# Designing a minibinder against SarZ

The target is SarZ, a helix-turn-helix transcriptional regulator from Flavobacteriaceae, and the binder is a helical protein of 74 residues. Every structure and binding outcome described here is a computational prediction, not a measurement.

Target sequence: MNKNDKKDELNLPGYTIDNILQTGNWMTETYSDHLKQYALSIQQYQVLRSLRDLNGEPTDLLTLSAQMVSKNSNTTRLVEKLRLKKLISRVQNEENRRKVDITITDKGIALLEEIDTIQPQFETGVVNTLTESEIKTLNILLEKLRNK

Starting design: MSYEERSVRRLIRLLRRFLRRGSTFRAINILKLAIAYAKGLEDAEEYREEIKKIVDESGNERIRRELDKLLREQ

Computed backbone of the complex, before any changes:
């Protein structure tokens, strides 16, 4: 009997990793499709929200980059694209000319307000196959997995 | 007030906000940046003590461990 030709037992760690990766891809696609109607990528949306949270206070590229979910995000390109859409302002800092001051514009705030009208229903719809208890447990388990 | 001092104050406000929201991932990233900006300031120790108080009050052991690591690295 050759075990290489046999039915393998379930590889639970490998299966779990595959499921998490597939779920992340699905969520990314779902969010991207939702944001398409506003001409925004997920990362652009995240930048706008981060700037709105500062209530008009200027910030820099390092602070924005620190808030991004993906470390692979090119924050400089994201800021330039948003500036070209007039959703943010970028001005050279007068005290440190190697730094830029980044703020959200009124147009950017208005766009976020438009998105805010339906965002809770969208997010609820993404996770509505789970009960509230299951969502809470999932969050606990995901945090535990990452915070070794 | 210098650019770095204003940056540290802004980062401290963000740190409080992310800890209140339970966003440990972002809180750690902001913490690292706040410590880095504070390093060169005359009152760096005052900012480090304020940061320590915020982290202690949060009850978040993960970020507490990160702060201890950052302070050891000087």
């Amino acid at each position: 009997m050759n075990k290489n030709d046999k039915k393998d037992e379930l590889n639970l760690p490998g299966y779990t990793i595959d499921n998490i990766l597939q779920t992340g891809n699905w969520m990314t696609e779902t969010y991207s499709d939702h944001l398409k109607q506003y001409a925004l990528s997920i990362q652009q949306y995240q930048v706008l929200r981060s700037l709105r949270d500062l209530n008009g206070e200027p910030t820099d590229l390092l602070t924005l980059s620190a808030q991004m979910v993906s470390k692979n995000s090119n924050t400089t390109r994201l800021v330039e694209k948003l500036r070209l859409k007039k959703l943010i302002s970028r001005v050279q800092n007068e005290e440190n000319r190697r730094k830029v001051d980044i703020t959200i514009t009124d147009k950017g705030i208005a766009l976020l307000e438009e998105i805010d009208t339906i965002q809770p229903q969208f997010e609820t719809g993404v996770v509505n196959t789970l009960t509230e208890s299951e969502i809470k447990t999932l969050n606990i388990l995901l945090e535990k997995l990452r915070n070794k | 007030m210098s650019y770095e001092e204003r940056s540290v104050r802004r980062l401290i406000r963000l740190l409080r906000r992310f800890l209140r929201r339970g966003s440990t991932f972002r809180a750690i990233n902001i913490l690292k940046l706040a410590i880095a900006y504070a390093k060169g300031l005359e009152d760096a120790e005052e900012y480090r003590e304020e940061i320590k108080k915020i982290v202690d009050e949060s009850g978040n052991e993960r970020i507490r461990r990160e702060l201890d690591k950052l302070l050891r690295e000087q």

The starting design meets the target mainly through its first two helices. Helix 1 runs from the loop around target N93 and E95 to target D53 and L54, forming salt bridges through binder R6, R13 and R21. Helix 2 lies along target L62, T63, A66 and Q67. Binder Y3 and Y37 both hydrogen-bond to target D60, while binder R62, in helix 4, rests against target N147.

Each mutant is made from the running best, initially this design, and compared with it. All mutations are in the binder.

1. The first mutant combines S2P, E4D, F18R and L33E. S2 and E4 only graze target E95 and N96, respectively, whereas F18 rests on target Q67 and L33 on target L62 and T63. The mutant ranks far lower, and no reliable binding pose emerges. Placing charges at two hydrophobic contacts is a likely cause, though the mutations cannot be judged separately.

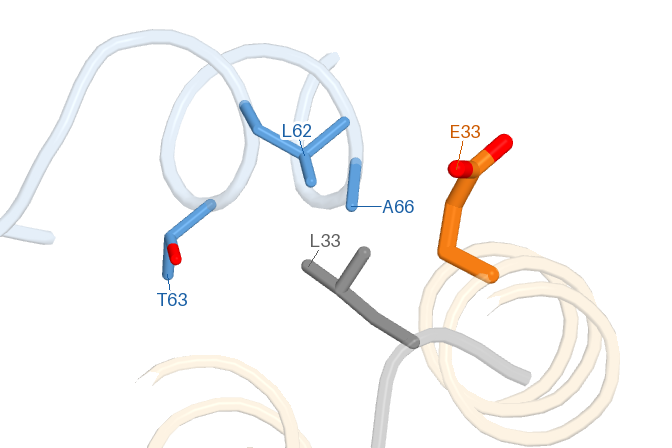
L33E near target L62, T63 and A66, with the old side chain gray, the new one orange and target residues blue. In every panel, a dashed line is a polar contact in that particular model; the description keeps to bonds found in a majority of the models.

2. R6Q and R13Y replace helix 1 arginines that form salt bridges with target E95 and E57, respectively. Computed binding is about unchanged, and the starting design stays. Q6 hardly reaches the target, but Y13 lies against target L54 and binder Y3 gains contact with target N96. The added packing may offset the lost charge pairs.

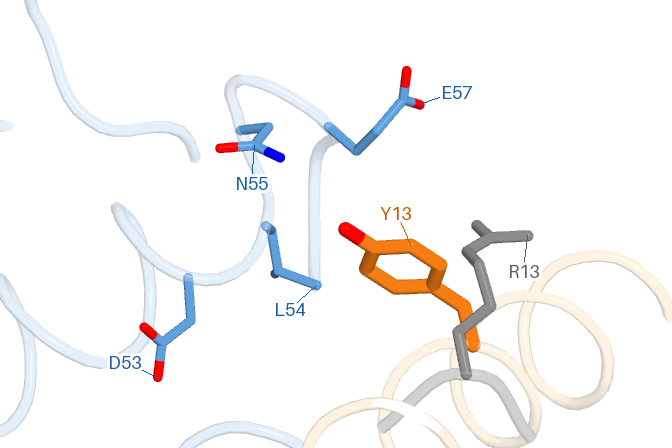
R13Y with target D53, L54, N55 and E57.

3. S7K, F18Q and R21N alter a serine at the edge of target D60, the ring against target Q67 and an arginine paired with target D53. This is a poorer predicted binder, with no dependable placement. Losing both the aromatic contact and the salt bridge may outweigh anything lysine offers near the aspartate.

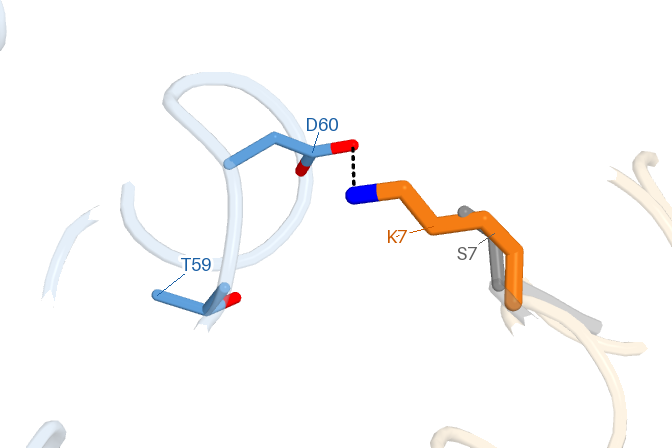
S7K beside target T59 and D60.

4. S2K, Y3F, R10V and L14A come together. S2 brushes target E95, Y3 hydrogen-bonds to target D60, R10 contacts target L54, T59 and the P58 backbone, and L14 meets target L54. The mutant ranks about level and is not kept. F3 still sits against target D60, N93 and K99, V10 touches target L54 and T63, and A14 meets target Q67. Binder S7 now hydrogen-bonds to target D60, perhaps making up for the missing tyrosine hydroxyl.

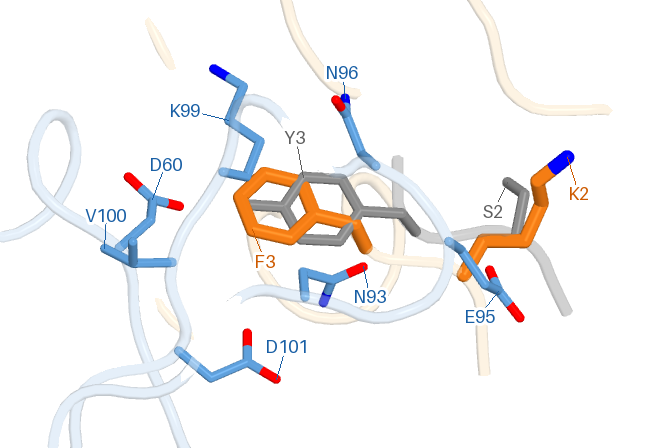
Y3F and S2K among target residues including D60, N93, E95 and K99.

5. F25M, N29I, I30Y and L33Y remodel helix 2. F25 touches target V69, N29 hydrogen-bonds to the backbone of target A66, I30 skims target T63, A66 and Q67, and L33 covers target L62 and T63. Computed binding drops sharply, leaving the pose uncertain. Isoleucine cannot make the side-chain hydrogen bond, and two tyrosines may crowd this face.

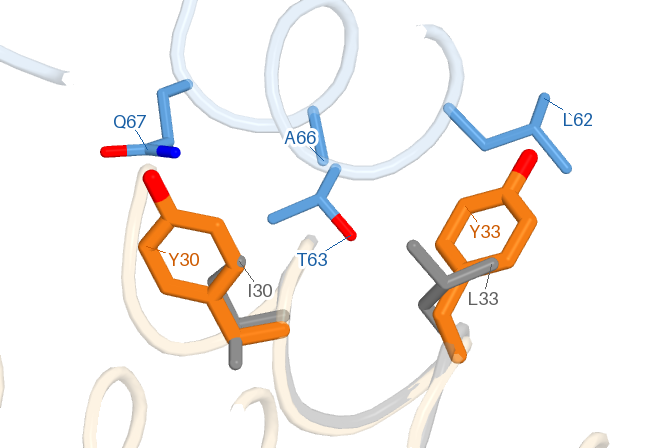
L33Y and I30Y, laid onto the earlier design's pose, with target L62, T63, A66 and Q67.

6. L11I, R17D and L33F change a leucine on target T63, an arginine bonded to the backbone of target D53 and the leucine on target L62 and T63. Together they are expected to reduce affinity. No trustworthy pose results, but D17 could repel target D53, and a ring may be too bulky at position 33.

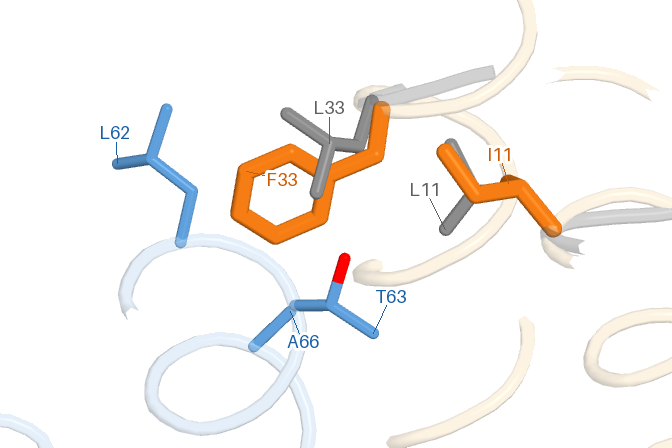
L33F and L11I, laid onto the earlier design's pose, with target L62, T63 and A66.

7. The next mutant carries S7M, R10I and L33V. S7 scarcely reaches target D60, R10 contacts target L54, P58 and T59, and L33 meets target L62 and T63. Computed binding goes up, and this becomes the running best. M7 lies across target D60 and T63, I10 makes only glancing contacts, and V33 retains target L62. Binder L14 and I30 gain packing against target Q67 and A66, respectively. Methionine plausibly fills unused space while the two smaller side chains let the helices settle.

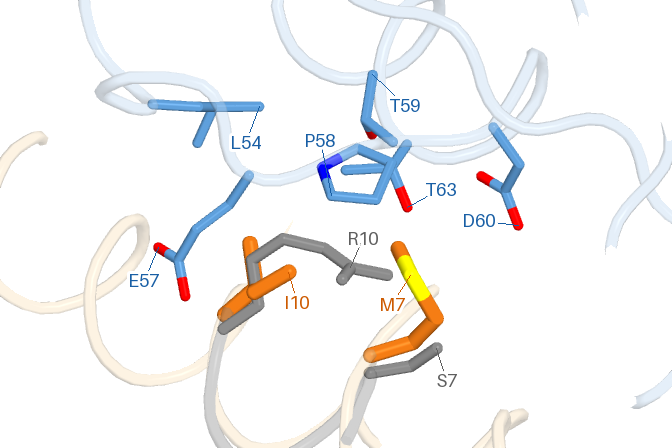
R10I and S7M with target L54, E57, P58, T59, D60 and T63.

8. R17K and F25D replace the arginine bonded to the backbone of target D53 and a phenylalanine that now leans on target R146. The result is a better predicted binder, and both mutations are carried forward. K17 forms a salt bridge with target D53, and D25 forms one with target R146. Charge matching probably explains the gain, although either pair could contribute most of it.

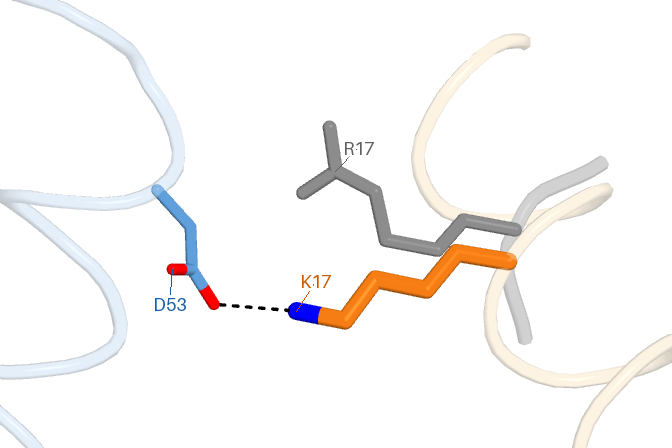
R17K next to target D53.

9. I28V and R48K affect residues in helices 2 and 3 with no persistent target contact. Predicted affinity holds steady, and neither is retained. The new side chains also stay off the interface. A hydrogen bond from binder Y37 to target K99 disappears, suggesting that it matters little.

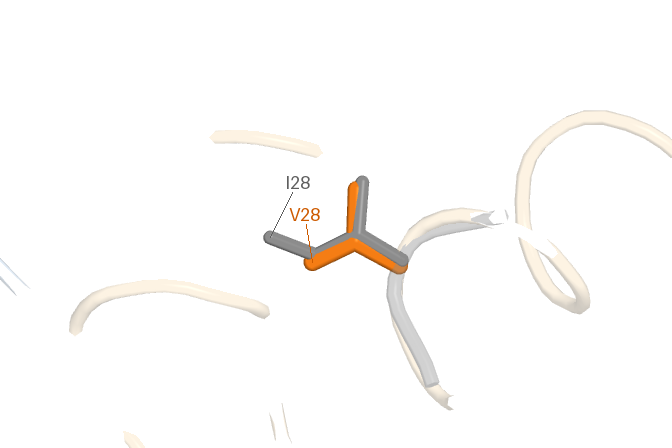
I28V, with no target residue close enough to draw.

10. M7S, I10R and D25F restore starting residues, alongside V33A. In the running best, M7 touches target T59 and T63, I10 meets target E57, D25 pairs with target R146, and V33 rests on target L62. The mutant ranks much lower and cannot be placed reliably. Undoing earlier changes probably contributes, and alanine may be too short to reach target L62.

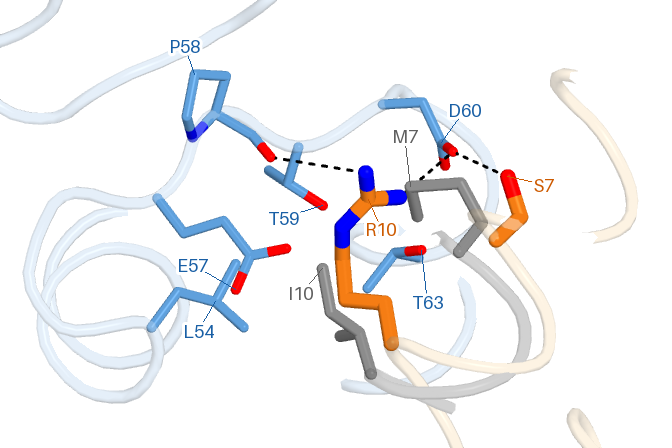
I10R and M7S with target L54, E57, P58, T59, D60 and T63.

11. R6Y, I10K and G22R follow. R6 now hydrogen-bonds to the backbone of target P58 and pairs with target D101, I10 touches target E57, and G22 grazes target E143. A large loss of affinity is predicted, with no well-defined pose. Tyrosine cannot replace the salt bridge, and losing glycine may strain the binder's loop.

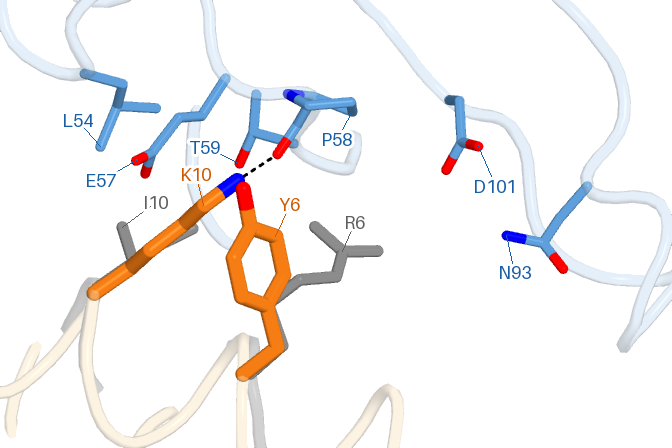
I10K and R6Y with target L54, E57, P58, T59, N93 and D101.

12. R6T, L11V and R26K shorten three side chains: R6 reaches target P58 and D101, L11 sits on target T63, and R26 lies along target Q67. Computed binding falls steeply. V11 keeps its contact, but T6 and K26 only brush the target. Binder M7 also loses its packing on target T59 and T63, and binder L14 leaves target Q67 for L54, so the shorter residues may change how helix 1 sits.

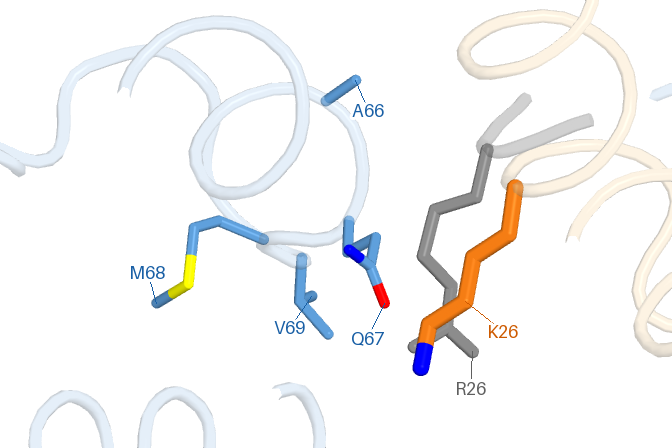
R26K near target A66, Q67, M68 and V69.

13. This mutant has M1L, K17L, G22Y and R62K. M1 and G22 lightly touch target E95 and E143, respectively, K17 pairs with target D53, and R62 contacts target N147 and the R146 backbone. It ranks lower. K62 preserves those contacts and Y22 finds target N139, but L17 cannot form a salt bridge, and binder N29 loses its hydrogen bond to target A66. These losses may explain the decline, even though binder R21 takes up the pairing with target D53.

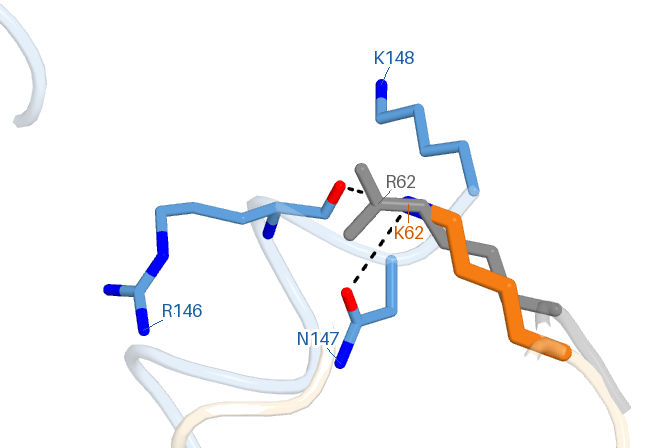
R62K beside target R146, N147 and K148.

14. M1I, Y3E, V33A and N60D are made together. Binder M1 and N60 are marginal contacts, while Y3 engages target D60, N93 and K99 and V33 touches target L62. This is a far poorer predicted binder, without a credible pose. Glutamate removes the ring and could repel target D60, and alanine again takes hydrophobic surface from position 33.

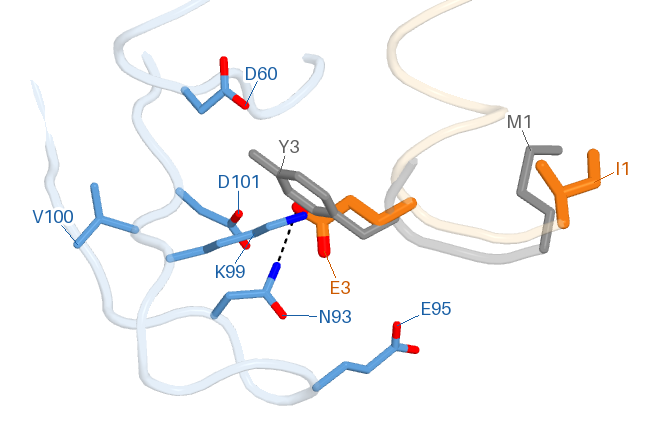
Y3E and M1I among target residues including D60, N93, E95 and K99.

15. Y47A, E57A and K69R change binder residues in helices 3 and 4 that make no lasting contact with the target. The ranking hardly moves, and the running best stands. The replacements also lie outside the interface, and the hydrogen bond between binder Y37 and target K99 is again lost at no evident cost.

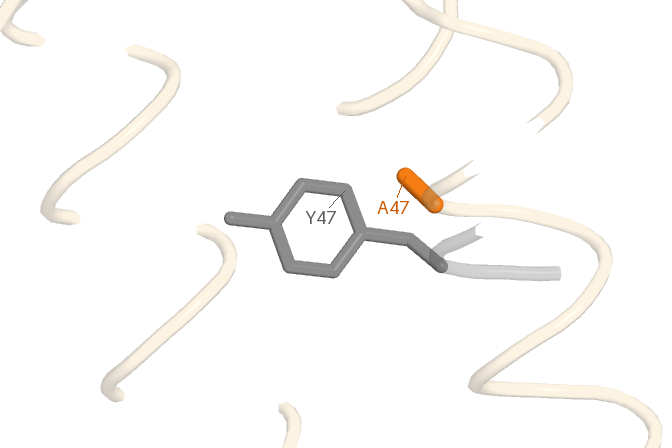
Y47A, with no target residue near enough to show.

16. Y3Q, M7T, K17R and N60P replace the tyrosine at target D60, the methionine on target T59 and T63, the lysine paired with target D53 and a loop residue skimming target N147. They are expected to reduce affinity greatly, and the pose is unresolved. Reduced packing at positions 3 and 7 is a reasonable explanation, though proline could also distort the loop.

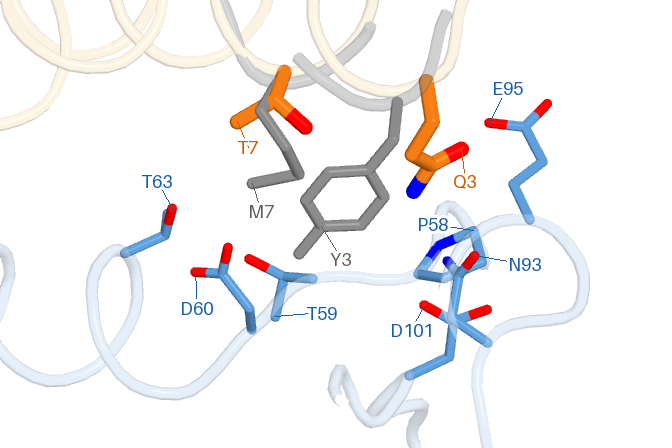
Y3Q and M7T among target residues including T59, D60, T63 and N93.

17. S23D, I35M, A36H and R64K all replace residues with no consistent target contact. The mutant ranks higher and becomes the running best. Only H36 approaches the target, just grazing L62. Binder R26 gains a hydrogen bond to the backbone of target Q67, while binder T24 and I30 lose contacts with target N147 and A66, respectively. These contacts do not clearly explain the improvement.

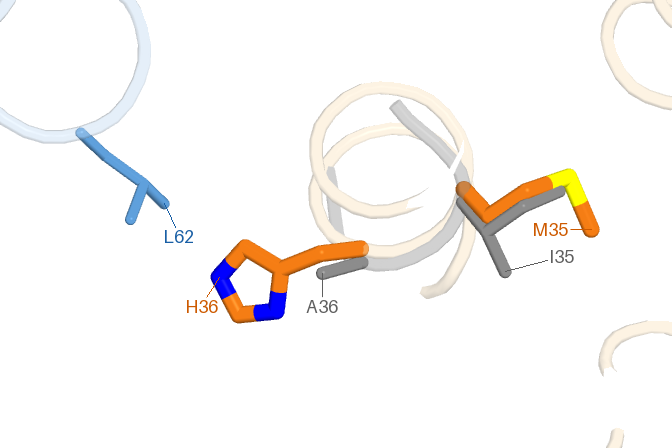
A36H and I35M with target L62.

18. R6H, R26Y, R62G and R65G remove four arginines. R6 engages target P58 and D101, R26 bonds to the backbone of target Q67, R62 bonds to target N147, and R65 brushes target K148. Computed binding goes down. H6 keeps the hydrogen bond to target P58 but not the salt bridge, Y26 lies on target Q67 and V69 without the hydrogen bond, and neither glycine holds a contact. The new packing seems not to repay the lost polar interactions.

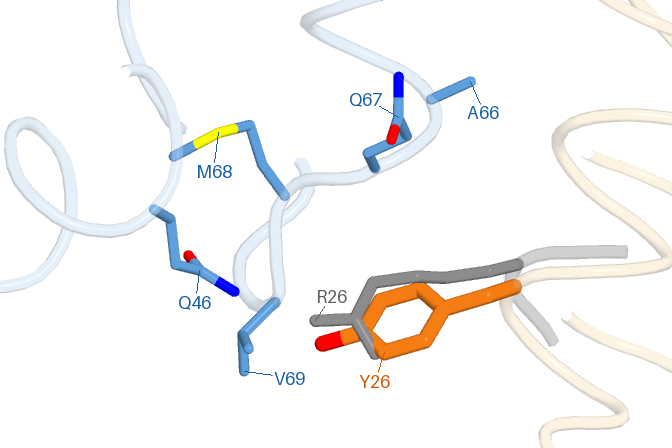
R26Y with target Q46, A66, Q67, M68 and V69.

The best design overall is mutant 17, which carries S7M, R10I, R17K, S23D, F25D, L33V, I35M, A36H and R64K. It ranks far higher than the starting design, and its interface is predicted with confidence.

Final design: MSYEERMVRILIRLLRKFLRRGDTDRAINILKVAMHYAKGLEDAEEYREEIKKIVDESGNERIKRELDKLLREQ

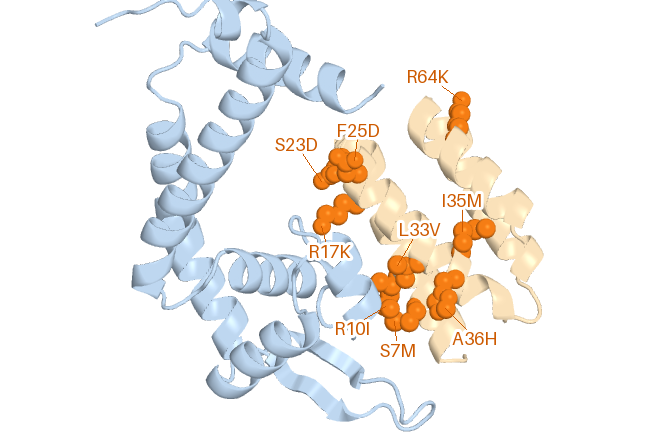
The final complex, with the target pale blue, the binder pale orange and side chains that differ from the start as orange spheres.

The predictions favor a binder that packs two helices against the target stretch from T59 to Q67. On helix 1, that means an aromatic ring at position 3 near target D60, N93 and K99, methionine at 7, and hydrophobic residues at 11, 14 and 18. Position 10 accepts a branched nonpolar side chain. On helix 2, the favored pattern is R26 and N29 bonding to the target backbone, a medium-sized aliphatic residue such as valine at 33 against target L62, and Y37 bonding to target D60.

Around that patch, the predictions favor matched charges: binder R6 with target D101, binder K17 with target D53, and binder D25 with target R146. A long basic side chain at binder position 62 maintains contact with target N147, while the salt bridge from binder R13 appears replaceable, at least in the starting design.

They disfavor charged, aromatic or very small residues at binder position 33, loss of the ring at 3 or 18, polar replacements for M7, and acidic or nonpolar residues at 17. Replacing binder R6 once it pairs with target D101 also accompanies lower predicted affinity. Because every mutant carries several mutations, these preferences are inferences from combinations rather than isolated effects.